User: The target is a DUF1871 family protein from Anaerococcus: MKIDNIIKEWDPYSLFPFAPKDEYNAEINQIKSFIKKEKDIDNLAKYLESIFDVDFIYDENKKNFLEIAKELV

The starting design is a minibinder of 80 residues: SREELRARIAELQGKIARLKQILSHLNQALEETKAALAAGRGDEQDLRASIARIEDIISRKEGILRKAQRQLAEAQEELQ

Co-folded model of the target and the binder:
């Protein structure tokens, strides 16, 4: 699944390969529901920032919410 | 306002719950990796590297958890 693969490869919290493969499924489901209703890339990037806690992301290169939103649309 | 403060508290509670879930999964991976090392399964150097990496990730997330718990306590005090 495209969305699933994008989020798992992104791995914003730097958890793989140690966490279960379904670690991000809750966030992935939220993204799928949001995209059904909203296609604007800027709004999606803001949504990603609201559901992925920036404090959990210590790799600055992974704070690329706009780039991820572009991939998801 | 009190509504904004209650929303902040709920947000922090969700953040803490997510961190505890993440830490639970990482601690399980750590114990499994340590058990594999003790049983002589797989490459010893690879397992030791994995243990070190898992421990580093846990340490970083525990720091975030402690900070979030302090923020929650402060917000709950302010609500009083």
């Amino acid at each position: 699944m495209k969305i699933d693969n994008i989020i798992k490869e992104w791995d914003p919290y730097s958890l793989f390969p140690f966490a279960p493969k379904d670690e991000y499924n809750a966030e992935i489901n939220q993204i799928k529901s949001f995209i059904k209703k909203e296609k604007d890339i800027d709004n999606l990037a803001k949504y990603l920032e609201s559901i992925f806690d920036v404090d959990f992301i210590y790799d600055e290169n992974k704070k690329n919410f706009l780039e991820i939103a572009k991939e998801l649309v | 306002s009190r509504e904004e403060l209650r929303a902040r508290i709920a947000e922090l509670q969700g953040k803490i719950a997510r961190l505890k879930q993440i830490l639970s999964h990482l601690n399980q991976a750590l114990e499994e990796t340590k058990a594999a090392l003790a049983a002589g399964r797989g490459d010893e150097q690879d397992l030791r590297a994995s243990i070190a990496r898992i421990e580093d990730i846990i340490s970083r997330k525990e720091g975030i958890l402690r900070k979030a718990q302090r923020q929650l306590a402060e917000a709950q005090e302010e609500l009083q």

Where do they meet?

Model: The binder lays two helices across a site made of loops and helices. The target's loops supply hydrophobic side chains, including Tyr13, Leu15, Phe18, Pro20 and Tyr58, and a helix adds Phe56. Its acidic Glu23, Glu27, Asp53 and Asp55 offer polar partners. Every structure and effect on binding described here comes from calculation, not experiment.

User: With the starting design as the reference, what does Arg60Phe do?

Model: Predicted affinity is essentially unchanged. Arg60, on the binder's second helix, rests against target Tyr58, and phenylalanine also reaches target Phe56 and Ile57. Contacts elsewhere come and go, with binder Arg53 losing its hydrogen bond to the backbone of target Phe16, so gains and losses may cancel. Arginine stays.

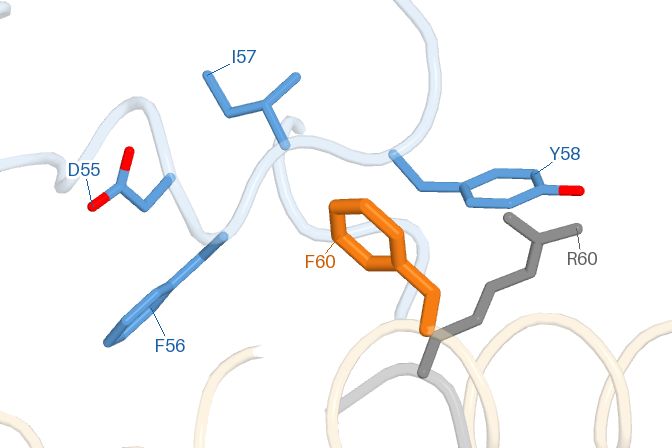
Arg60Phe is shown with the old side chain in gray, the new one in orange, and target Asp55, Phe56, Ile57 and Tyr58 in blue. Throughout, dashed lines are the polar contacts of just the one model drawn; a bond that most other predictions lack is treated as absent in the text.

User: What about Arg18Lys, on the first helix?

Model: The calculation strongly disfavors it. Lysine keeps the salt bridges to target Glu23 and Glu27 and the hydrogen bond to the Glu23 backbone, but lacks arginine's contact with target Phe56. Binder Lys15 also stops packing against target Asp53. Charge alone seems insufficient here, perhaps because arginine's longer, flat-ended side chain supplies packing too.

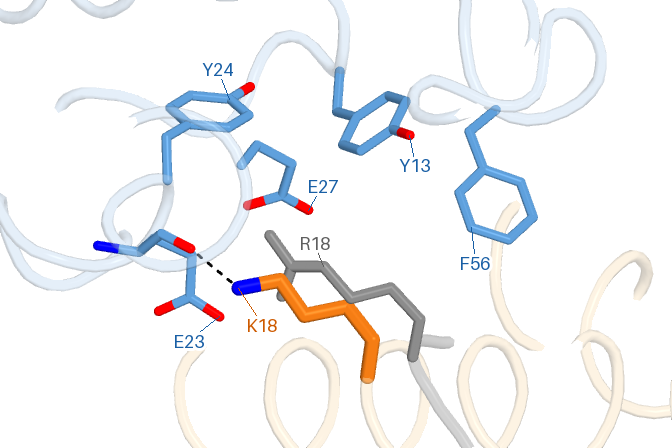
Arg18Lys is shown with target Glu23, Glu27 and Phe56.

User: How does Lys15Glu fare?

Model: Predicted affinity is much lower. Lys15, on the first helix, forms salt bridges with target Asp53 and Asp55 and lies against Phe56. The new design cannot be placed reliably on the target, so its contacts are unknown, but repulsion between glutamate and those aspartates is a plausible cause.

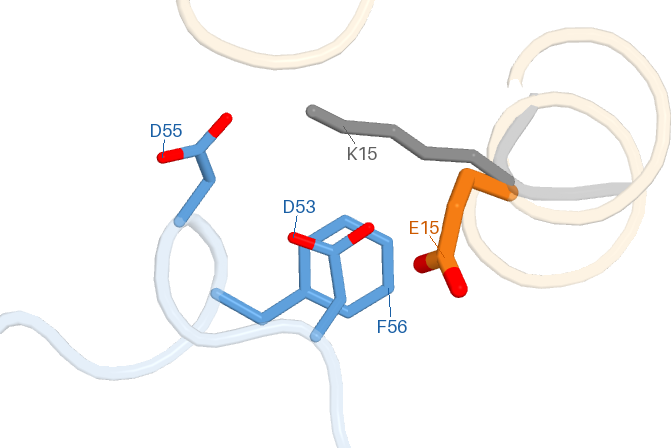
Lys15Glu is laid onto the reference's pose beside target Asp53, Asp55 and Phe56.

User: And His25Asn?

Model: This change is predicted to be highly deleterious. Further along the first helix, His25 sits against target Pro20 and hydrogen-bonds to Glu23. With asparagine, the binding arrangement is too uncertain to describe. A smaller amide may be unable to supply both the ring's packing and its hydrogen bond.

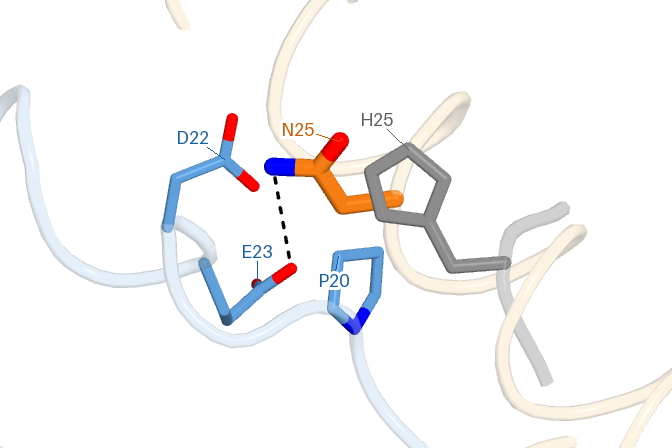
His25Asn appears beside target Pro20, Asp22 and Glu23.

User: What happens with Ser50Lys, on the second helix?

Model: It is heavily disfavored by the calculation. Serine and lysine each only graze target Phe18, while nearby binder Arg53 loses its hydrogen bond to the backbone of target Phe16. These contacts do not readily explain so large an effect.

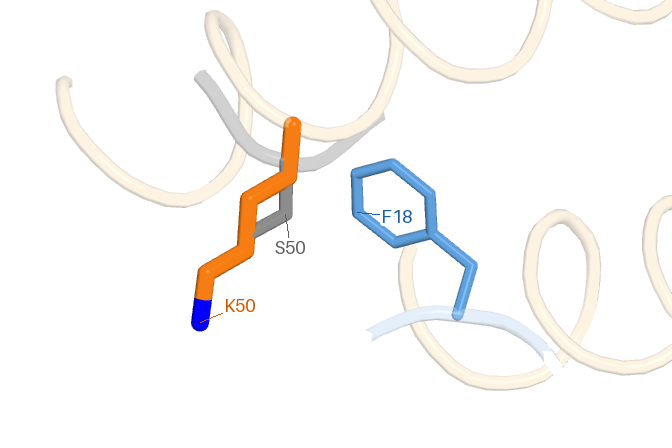
Ser50Lys is shown next to target Phe18.

User: What does Leu19Ala do?

Model: Predicted affinity is higher, and this design becomes the reference. Like leucine, alanine contacts target Phe56 from the first helix. Binder Lys61 now packs against target Tyr13 and Phe56, although binder Lys15 and Arg18 lose contact with that phenylalanine and Lys15 gives up its salt bridge to target Asp55. The smaller side chain may let the helices settle more comfortably around the ring.

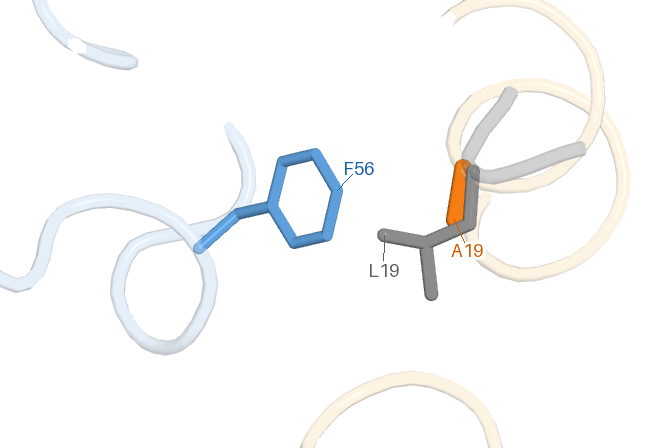
Leu19Ala is shown with target Phe56.

User: On that reference, how does Ser50Glu fare?

Model: The calculation disfavors it. Glutamate makes fuller contact with target Phe18 than serine does, but a charged group is a poor partner for a hydrophobic surface. Since lysine also fares badly, the trouble may be a long, charged side chain of either sign.

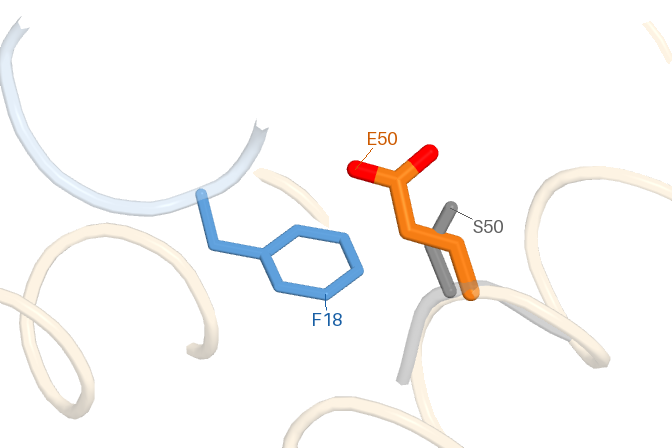
Ser50Glu appears beside target Phe18.

User: And Ile64Met?

Model: It is predicted to be neutral, so isoleucine stays. From the second helix, Ile64 touches target Asp55 and Phe56, whereas methionine touches Phe56 and Tyr58. Both offer the phenylalanine a hydrophobic partner, and exchanging the other neighbor appears to matter little.

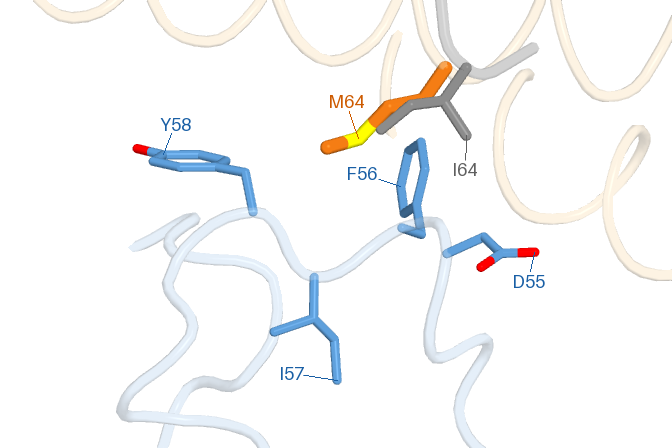
Ile64Met is shown among target Asp55, Phe56, Ile57 and Tyr58.

User: What about His25Thr?

Model: Predicted affinity is far lower. Threonine still hydrogen-bonds to target Glu23, but it touches the target's Ala19 in place of histidine's packing against Pro20 and Glu23. Binder Lys61 also loses contact with target Tyr13. Together with the asparagine design, this suggests that the ring's shape matters as well as its polarity.

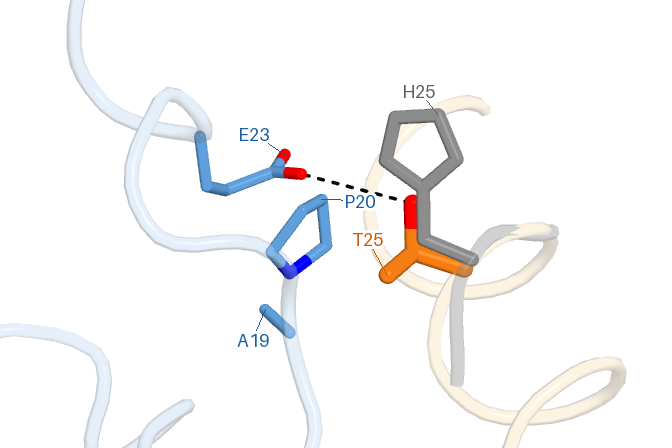
His25Thr is shown with target Ala19, Pro20 and Glu23.

User: How does Ile57Trp come out?

Model: It is predicted to be severely deleterious. Binder Ile57, on the second helix, lies against target Phe18, and the tryptophan design yields no dependable model of the complex. The bulky indole may not fit the space available beside this target loop.

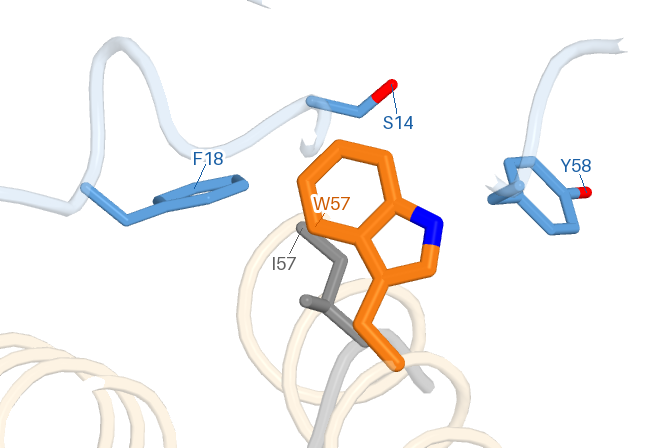
Ile57Trp appears with target Ser14, Phe18 and Tyr58.

User: What does Leu26Phe do on the first helix?

Model: The calculation disfavors it by a wide margin. Leucine contacts target Leu15, and phenylalanine reaches Phe18 as well. Among other shifts, binder Gln21 gains a hydrogen bond to target Glu23, binder Ile57 trades target Phe18 for Tyr58, and binder Lys61 loses target Tyr13. The larger ring may make its new contact at the expense of the surrounding fit.

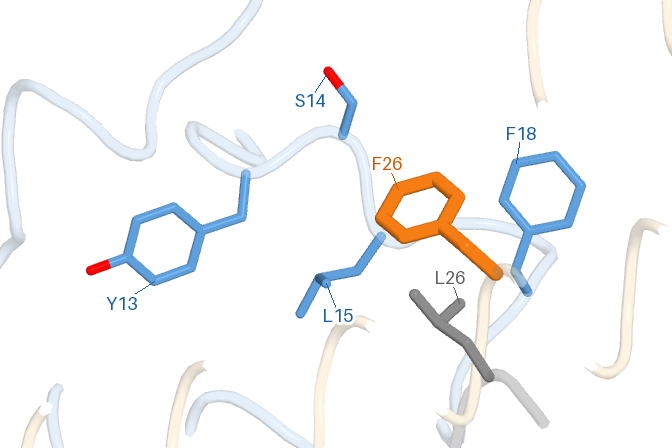
Leu26Phe is shown beside target Tyr13, Ser14, Leu15 and Phe18.

User: And Lys61Gly, on the second helix?

Model: This change is predicted to be beneficial, and it joins Leu19Ala in the reference. Lysine lies against target Tyr13 and Phe56 and hydrogen-bonds to their backbones. Glycine instead uses its own backbone to hydrogen-bond to target Tyr58. Binder Arg18 gains packing with target Glu23, and binder Ser50 with target Phe18, while binder Ala19 loses target Phe56. Glycine usually costs a helix some stability, but here removing the side chain may allow the target's Tyr58 to approach more closely.

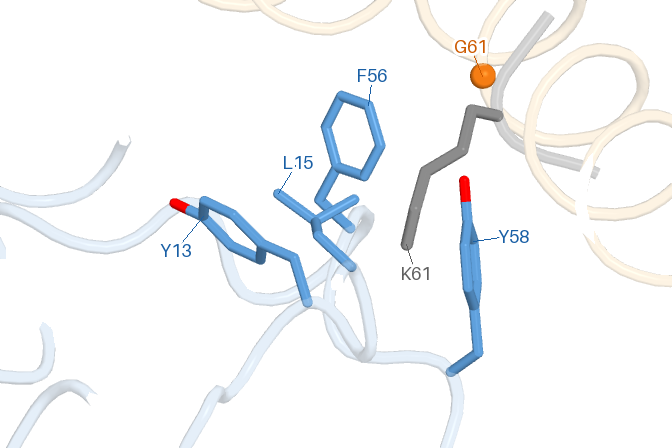
Lys61Gly is shown with target Tyr13, Leu15, Phe56 and Tyr58.

User: What happens with Ile54Met?

Model: Predicted affinity stays about level, and the reference is unchanged. Either side chain meets target Phe18 from the second helix, and binder Ala19 regains contact with target Phe56 without evident benefit. The position seems to accept either a branched or a flexible hydrophobic residue.

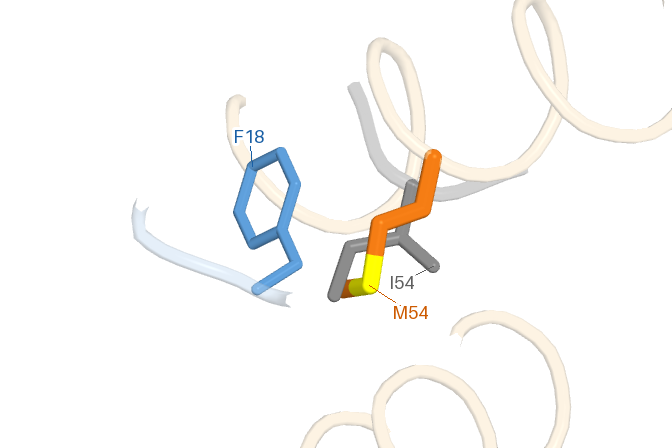
Ile54Met appears next to target Phe18.

User: How does Ile57Leu fare?

Model: It is favored by the calculation and is carried forward with Leu19Ala/Lys61Gly. Leucine keeps isoleucine's contact with target Phe18 and adds Tyr58, while binder Ala19 again touches target Phe56. Moving the branch point probably lets the side chain span both aromatic rings without tryptophan's bulk.

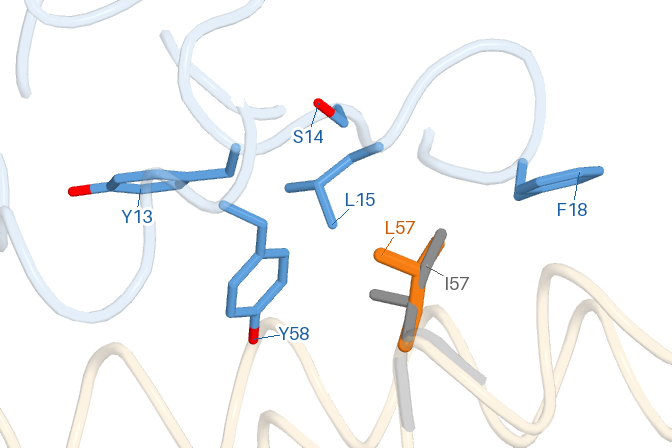
Ile57Leu is shown with target Leu15, Phe18 and Tyr58.

User: What does Leu26Phe do on this reference?

Model: Predicted affinity is lower, though the drop is smaller than before. Phenylalanine again adds target Phe18 to the Leu15 contact, and binder Lys15 gains salt bridges to target Asp53 and Asp55. However, binder Ile22 loses target Tyr13 and Phe56, and binder Ser50 loses target Phe18. In both backgrounds, the ring appears to disturb its neighbors' packing.

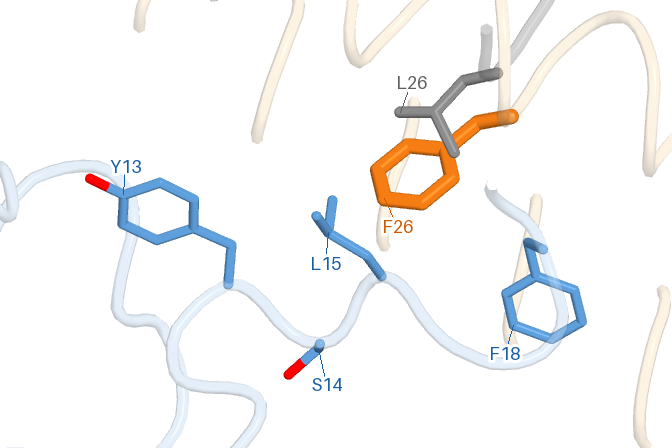
Leu26Phe appears among target Tyr13, Ser14, Leu15 and Phe18.

User: And Arg53Ile?

Model: The calculation shows no clear preference, so arginine stays. In this reference, Arg53 on the second helix simply leans on target Phe18, and isoleucine does likewise. That suggests the charge contributes little here.

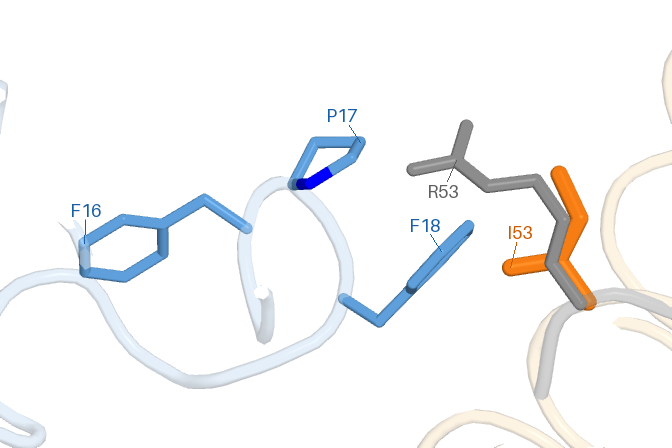
Arg53Ile is shown beside target Phe16, Pro17 and Phe18.

User: Which design is best overall?

Model: It is Leu19Ala/Ile57Leu/Lys61Gly, whose predicted affinity is much higher than the starting design's and whose interface is modelled with confidence. Its sequence is: SREELRARIAELQGKIARAKQILSHLNQALEETKAALAAGRGDEQDLRASIARIEDLISRGEGILRKAQRQLAEAQEELQ

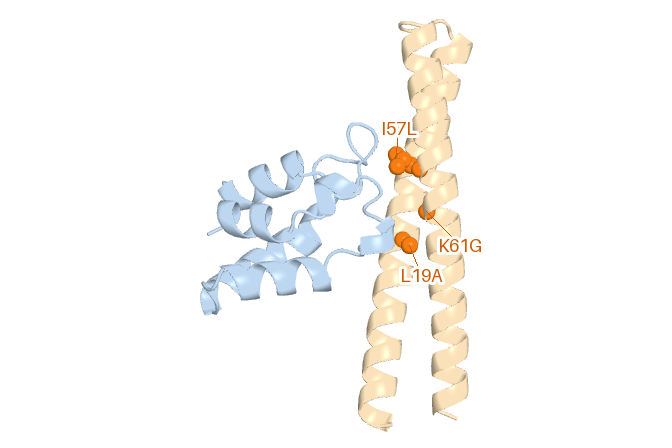
The whole complex is shown with the target in pale blue, the binder in pale orange, and the changes Leu19Ala/Ile57Leu/Lys61Gly as orange spheres.

User: What does this target want from a binder?

Model: The predictions favor a closely fitting hydrophobic face supported by specific polar residues. On the first helix, they favor arginine at 18 for target Glu23 and Glu27, histidine at 25 for target Pro20 and Glu23, and lysine over glutamate at 15, near target Asp53. Binder Ile22, never varied here, contacts target Tyr13, Leu15 and Phe56.

Around the target's aromatic rings, the calculation prefers small residues at binder positions 19 and 61, alanine and glycine respectively. It favors leucine at 26 against target Leu15, and at 57 between target Phe18 and Tyr58. Binder positions 54 and 64 accept isoleucine or methionine, and the arginines at 53 and 60 can give way to the hydrophobic residues tried with little predicted effect.

The predictions argue against an acid at binder position 15, lysine at 18, small polar replacements at 25, long charged side chains at 50, and bulky aromatics at 26 or 57. Added contacts alone do not ensure higher predicted affinity; how each side chain fits among its neighbors seems to matter more.